User: The target is the CDI immunity protein domain-containing protein from Bacillales.

Target sequence: MSEEVFIIEEFSEKVELMRLYYKIIGDGKFMEAIENFKNKQGFGIDPVCCIFANEYQPGEEGYFGETGVNFSIQPPMAEVEENAIVDENVFFQYLTEAGEDYLTRRPQDRTRVEVSLKELKEILNLS

Starting nanobody sequence: QVQLVESGGGLVQPGRSLRLSCAASGYISSLFRMAWYRQAPGKQRELVASIYSGGITFYADSVKGRFTISRDNGKNTVYLQMNSLKPEDTAVYYCNVGSRGYWGQGTQVTVSS

Expert: All structures and binding outcomes here are computed predictions, not measurements.

User: Numbering each chain sequentially, what does F32Y/Y52K do in the binder's CDR1 and CDR2?

Expert: The starting design has no reliable pose, so neither old residue has assignable contacts. Predicted affinity falls. The candidate cannot be placed reliably either, leaving the drop unexplained, and the start remains the baseline.

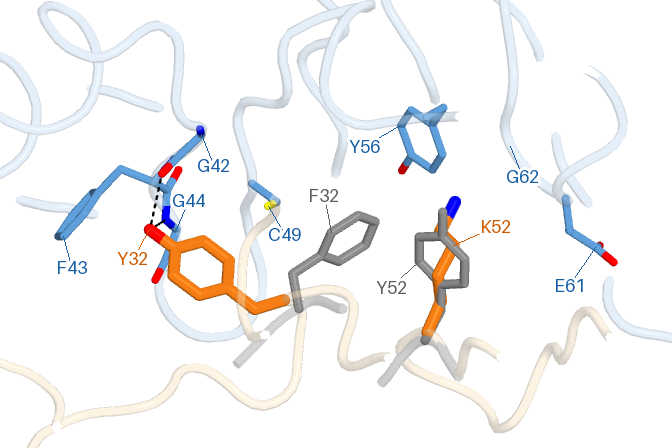
F32Y/Y52K near target F43, Y56 and E61, with the old binder overlaid on the new pose, old side chains gray, new ones orange and target residues blue. Each close-up shows one of several predicted models, with close polar atoms joined by dashes; the description keeps to bonds found in a majority of the models.

User: What about S53I/R100G, in CDR2 and CDR3?

Expert: Again, the old residues have no known partners. This candidate is inferior by the score and is dropped. Its placement stays uncertain, so no contact accounts for the result.

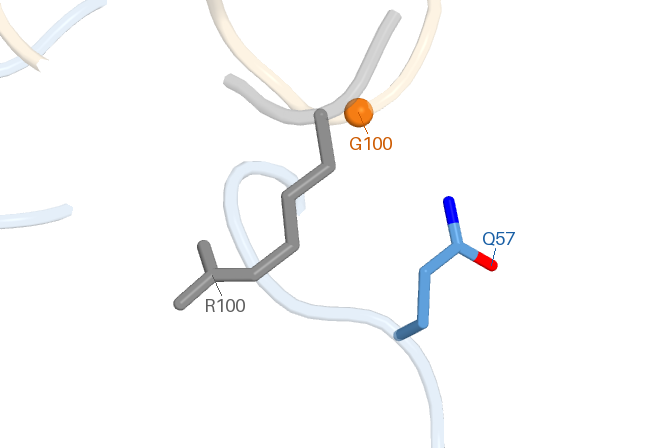
R100G near target Q57, with the old binder overlaid on the new pose.

User: And S53I/S99R, in the same loops?

Expert: Neither serine has defined contacts. The candidate is predicted to bind far more tightly and becomes the baseline. A credible pose emerges, with binder R99 lying against target F6, I8, E13 and E82 and forming salt bridges to E13, E16 and E82. Binder I53 makes no consistent contact. Arginine plausibly anchors this acidic patch, although the pair does not isolate its effect.

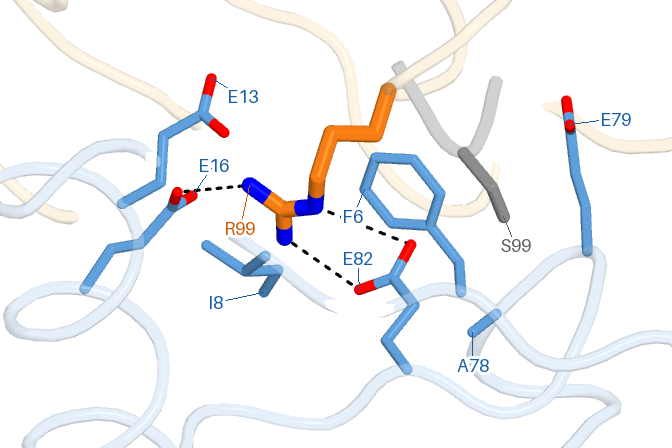
S99R among target F6, I8, E13, E16 and E82.

User: What happens with F32R in CDR1?

Expert: Binder F32 rests against target M77. Predicted affinity rises, and the edit is kept. R32 lies along the target's P76 to E79 loop, hydrogen-bonding to the P76 backbone and, through its own backbone, to E79. Binder Y52 gains a hydrogen bond to target E82 and binder I56 reaches target I24, while R99 loses its packing against target E13. Replacing the rigid ring may let the two loops fit more closely.

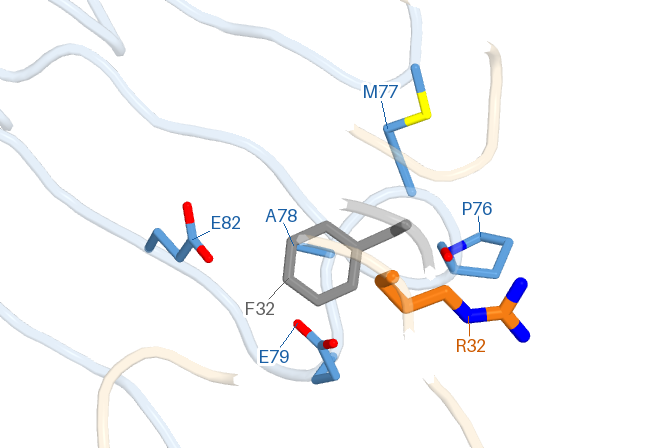
F32R beside target P76, M77, A78 and E79.

User: How does the neighbouring L31G fare?

Expert: Binder L31 only grazes target E79. The predicted effect is strongly negative, so leucine stays. G31 brushes target P76 and M77. Binder R32 gains a salt bridge to target E79 but loses its hold on P76 and M77, while Y52 gains contact with target E16. Glycine's flexibility may unsettle CDR1.

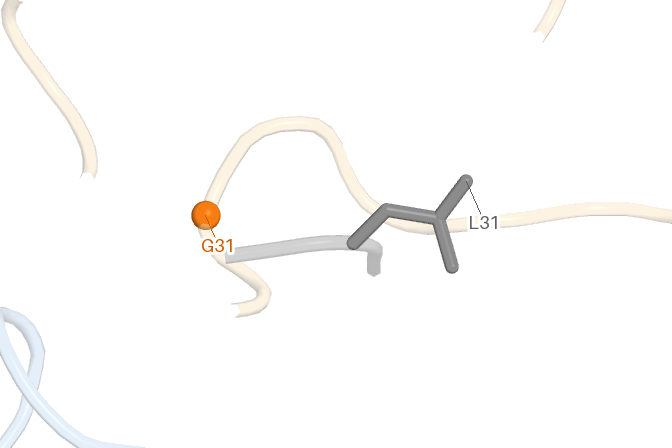
L31G, with the old binder overlaid on the new pose and no target residue near enough to draw.

User: What about R32P/G54P, a proline each in CDR1 and CDR2?

Expert: Binder R32 spans target P76 to E79, and G54 skims M77. Predicted affinity is essentially unchanged, and the baseline stands. P32 sits against target M77, A78 and E79, and P54 against M77. Position 32 loses its hydrogen bonds, binder Y52 its bond to target E82, and binder L47 its packing against target S12 and E13. Added rigidity and nonpolar contact may offset those losses.

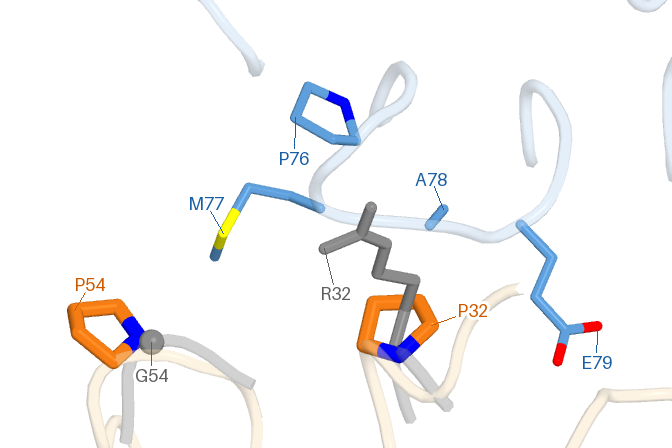
R32P/G54P beside target P76, M77, A78 and E79.

User: What does F58I/R100G do, in CDR2 and CDR3?

Expert: Binder F58 lies against target V15, E16 and R19, and binder R100 against target F6. The pair is predicted to strengthen binding and is carried forward. I58 covers target E16, R19, L20 and K23, while G100 has no lasting contact. Binder Y52 switches its hydrogen bond from target E82 to E16, and L47 leaves target S12 and E13. Isoleucine may fit this helical face better, but either edit could be responsible.

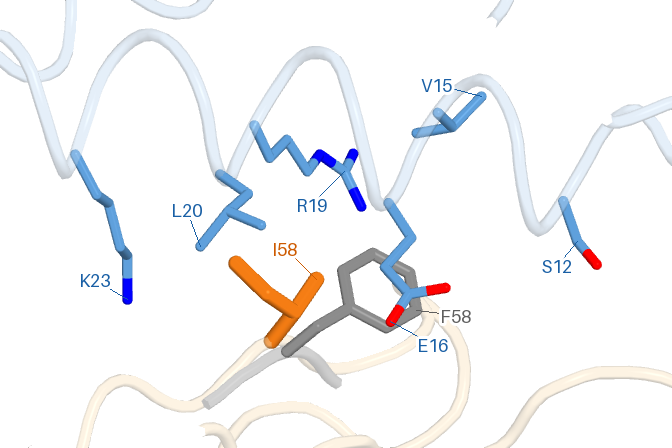
F58I with target V15, E16, R19, L20 and K23.

User: And S30Y/Y52M, in CDR1 and CDR2?

Expert: Binder S30 lightly touches target E79, while Y52 hydrogen-bonds to target E16 and nestles against L20 and M77. The candidate is predicted to bind far more weakly and is discarded. No dependable pose remains. Methionine lacks tyrosine's ring and hydroxyl, a plausible cause, though added bulk at position 30 may also matter.

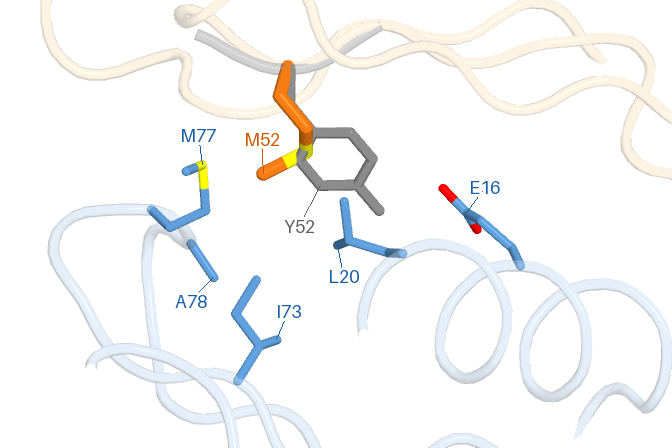
Y52M overlaid on the earlier pose, near target E16, L20 and M77.

User: What comes of S50Y in CDR2?

Expert: Binder S50 hydrogen-bonds to target E16. Predicted affinity falls sharply, so serine is retained. The binder no longer has a clear placement. A site that suits serine's short reach probably has no room for a hydroxyl carried on an aromatic ring.

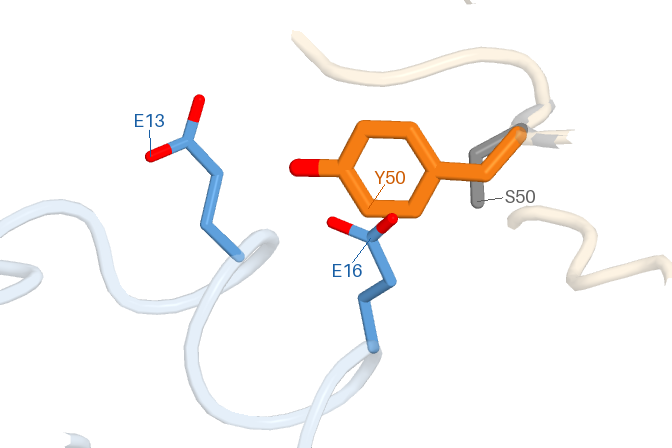
S50Y overlaid on the earlier pose, near target E13 and E16.

User: How about T57F, further along CDR2?

Expert: The backbone of binder T57 hydrogen-bonds to target K23. The candidate is far inferior by the score and is set aside. F57 only brushes K23, and binder I56 loses target L20. Framework Y37 shifts from target E13 to S12 and E16. Although the lost K23 bond belongs to the backbone, threonine may maintain the local shape that permits it.

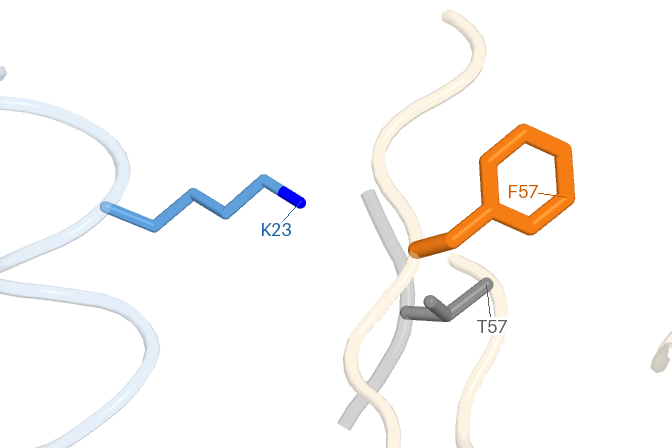
T57F beside target K23.

User: What does R33L/I58V do, in CDR1 and CDR2?

Expert: Binder R33 forms a salt bridge with target E16, and I58 covers target E16, R19, L20 and K23. The pair is predicted to weaken binding greatly, so the baseline holds. The pose becomes uncertain. Leucine removes a positive charge and valine offers less packing surface, and either could contribute.

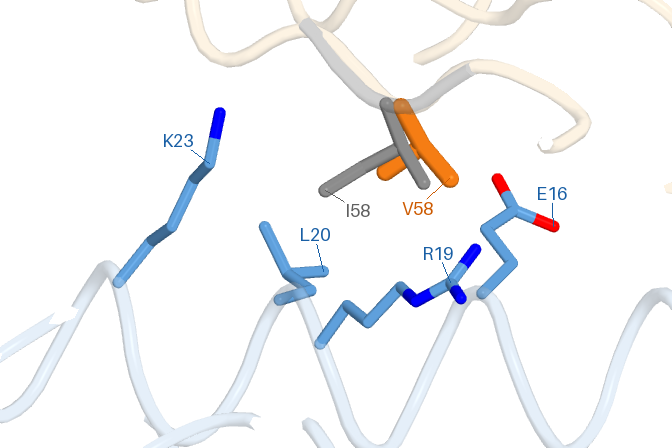
I58V overlaid on the earlier pose, near target E16, R19, L20 and K23.

User: What about T57I in CDR2?

Expert: This replaces the threonine whose backbone bonds to target K23. The predicted effect is negative, and T57 stays. I57 makes only glancing contact with K23, binder I56 loses its packing there, and binder R32 leaves target M77. Isoleucine branches like threonine, perhaps explaining why it costs less than phenylalanine, but both replacements lack the hydroxyl.

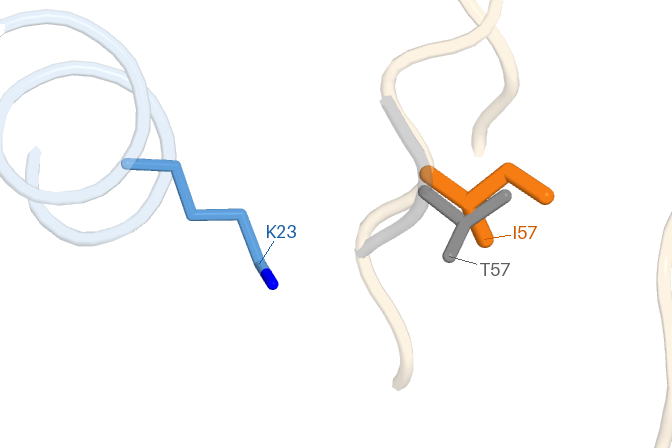
T57I beside target K23.

User: And R32A in CDR1?

Expert: Binder R32 lies along target P76 to E79, hydrogen-bonding at both ends. The candidate is predicted to bind more tightly and becomes the baseline. A32 gives up P76 but keeps the packing against M77, A78 and E79 and the backbone bond to E79. Binder R33 adds its own backbone bond to E79. This suggests that close backbone approach matters more here than charge, and that arginine's earlier advantage may come from removing phenylalanine.

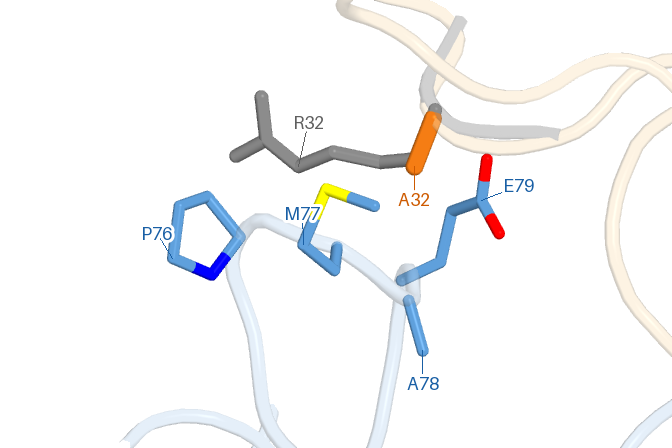
R32A beside target P76, M77, A78 and E79.

User: How does R33K/R99Y fare, in CDR1 and CDR3?

Expert: Binder R33 pairs with target E16 and bonds through its backbone to E79. Binder R99 rests against target F6, I8 and E82, with salt bridges to E16 and E82. Predicted affinity falls steeply, and both arginines stay. No trustworthy pose survives. Tyrosine cannot form salt bridges, and lysine lacks arginine's broad hydrogen-bonding group, so the acidic patch is probably less well matched. The two effects cannot be separated.

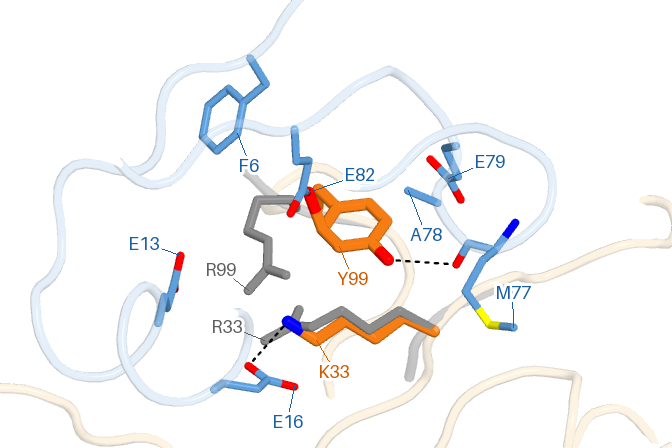
R33K/R99Y overlaid on the earlier pose, near target F6, E16, E79 and E82.

User: What happens with I58E in CDR2?

Expert: Binder I58 sits on the target helix at E16, R19, L20 and K23. The edit is predicted to weaken binding markedly and is not kept. E58 still touches E16 and R19 and forms a salt bridge with K23, but loses L20. Binder Y52 and R99 gain polar contacts with target E82 and E13, respectively, while A32 loses target M77, A78 and its backbone bond to E79. The new bonds apparently cannot repay the lost packing and a negative charge beside E16.

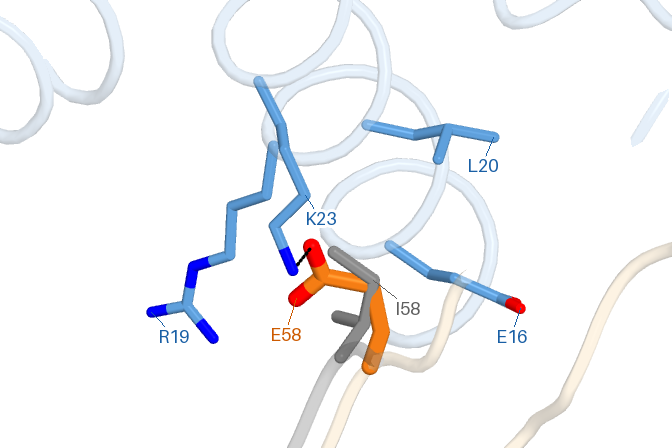
I58E with target E16, R19, L20 and K23.

User: And S50N/I56E, both in CDR2?

Expert: Binder S50 hydrogen-bonds to target E16, and I56 rests against target L20, K23 and I24. The predicted effect is strongly negative, leaving the baseline unchanged. N50 has no stable partner, and E56 moves to target M77. Binder L47 trades target E16 for E13, and Y52 gains target I73 and A78, but R33 loses its salt bridge and A32 loses target M77. Disturbing the E16 network and putting charge on a nonpolar patch may both hurt.

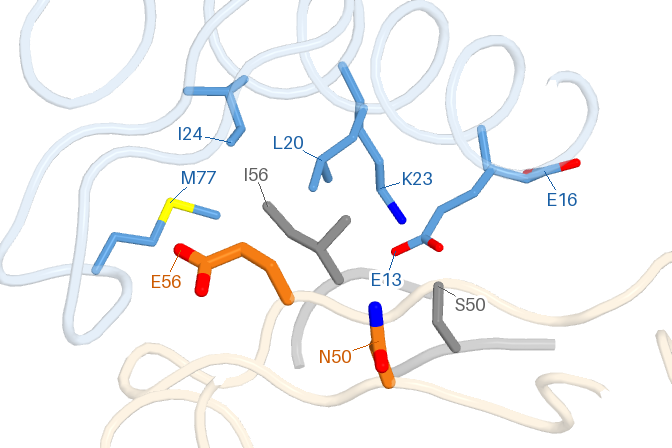
S50N/I56E with target E16, L20, K23, I24 and M77.

User: Which design is best overall?

Expert: Relative to the start, it carries F32A/S53I/F58I/S99R/R100G. It is predicted to bind far more tightly, with a confidently modelled interface.

Final sequence: QVQLVESGGGLVQPGRSLRLSCAASGYISSLARMAWYRQAPGKQRELVASIYIGGITIYADSVKGRFTISRDNGKNTVYLQMNSLKPEDTAVYYCNVGRGGYWGQGTQVTVSS

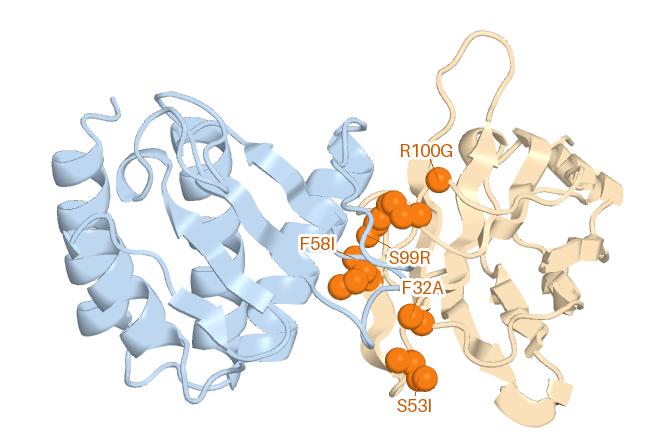
The whole final complex, with the target pale blue, the binder pale orange and side chains that differ from the start as orange spheres.

User: What does this target want from a binder?

Expert: The predictions favor positive charge and hydrogen-bond donors facing its glutamates. Binder R99 bridges target E16 and E82 while lying against F6 and I8. Binder R33, the small S50 and the aromatic Y52 converge on target E16, supported by framework L47, and framework Y37 bonds to target E13.

They also favor nonpolar side chains around target L20, I24 and M77, supplied by binder I53, I56, I58 and the Y52 ring. Backbone bonds complete the fit: a small residue at binder position 32 appears to let CDR1 approach target E79, while binder T57 and Y59 bond to target K23 and R19, respectively. Framework D61 also pairs with R19.

The predictions disfavor glycine at binder position 31, a bulky ring at 50, larger nonpolar replacements for T57 and glutamate at 58. On the less certain evidence of paired edits, they also argue against glutamate at 56 and against replacing R33, Y52 or R99.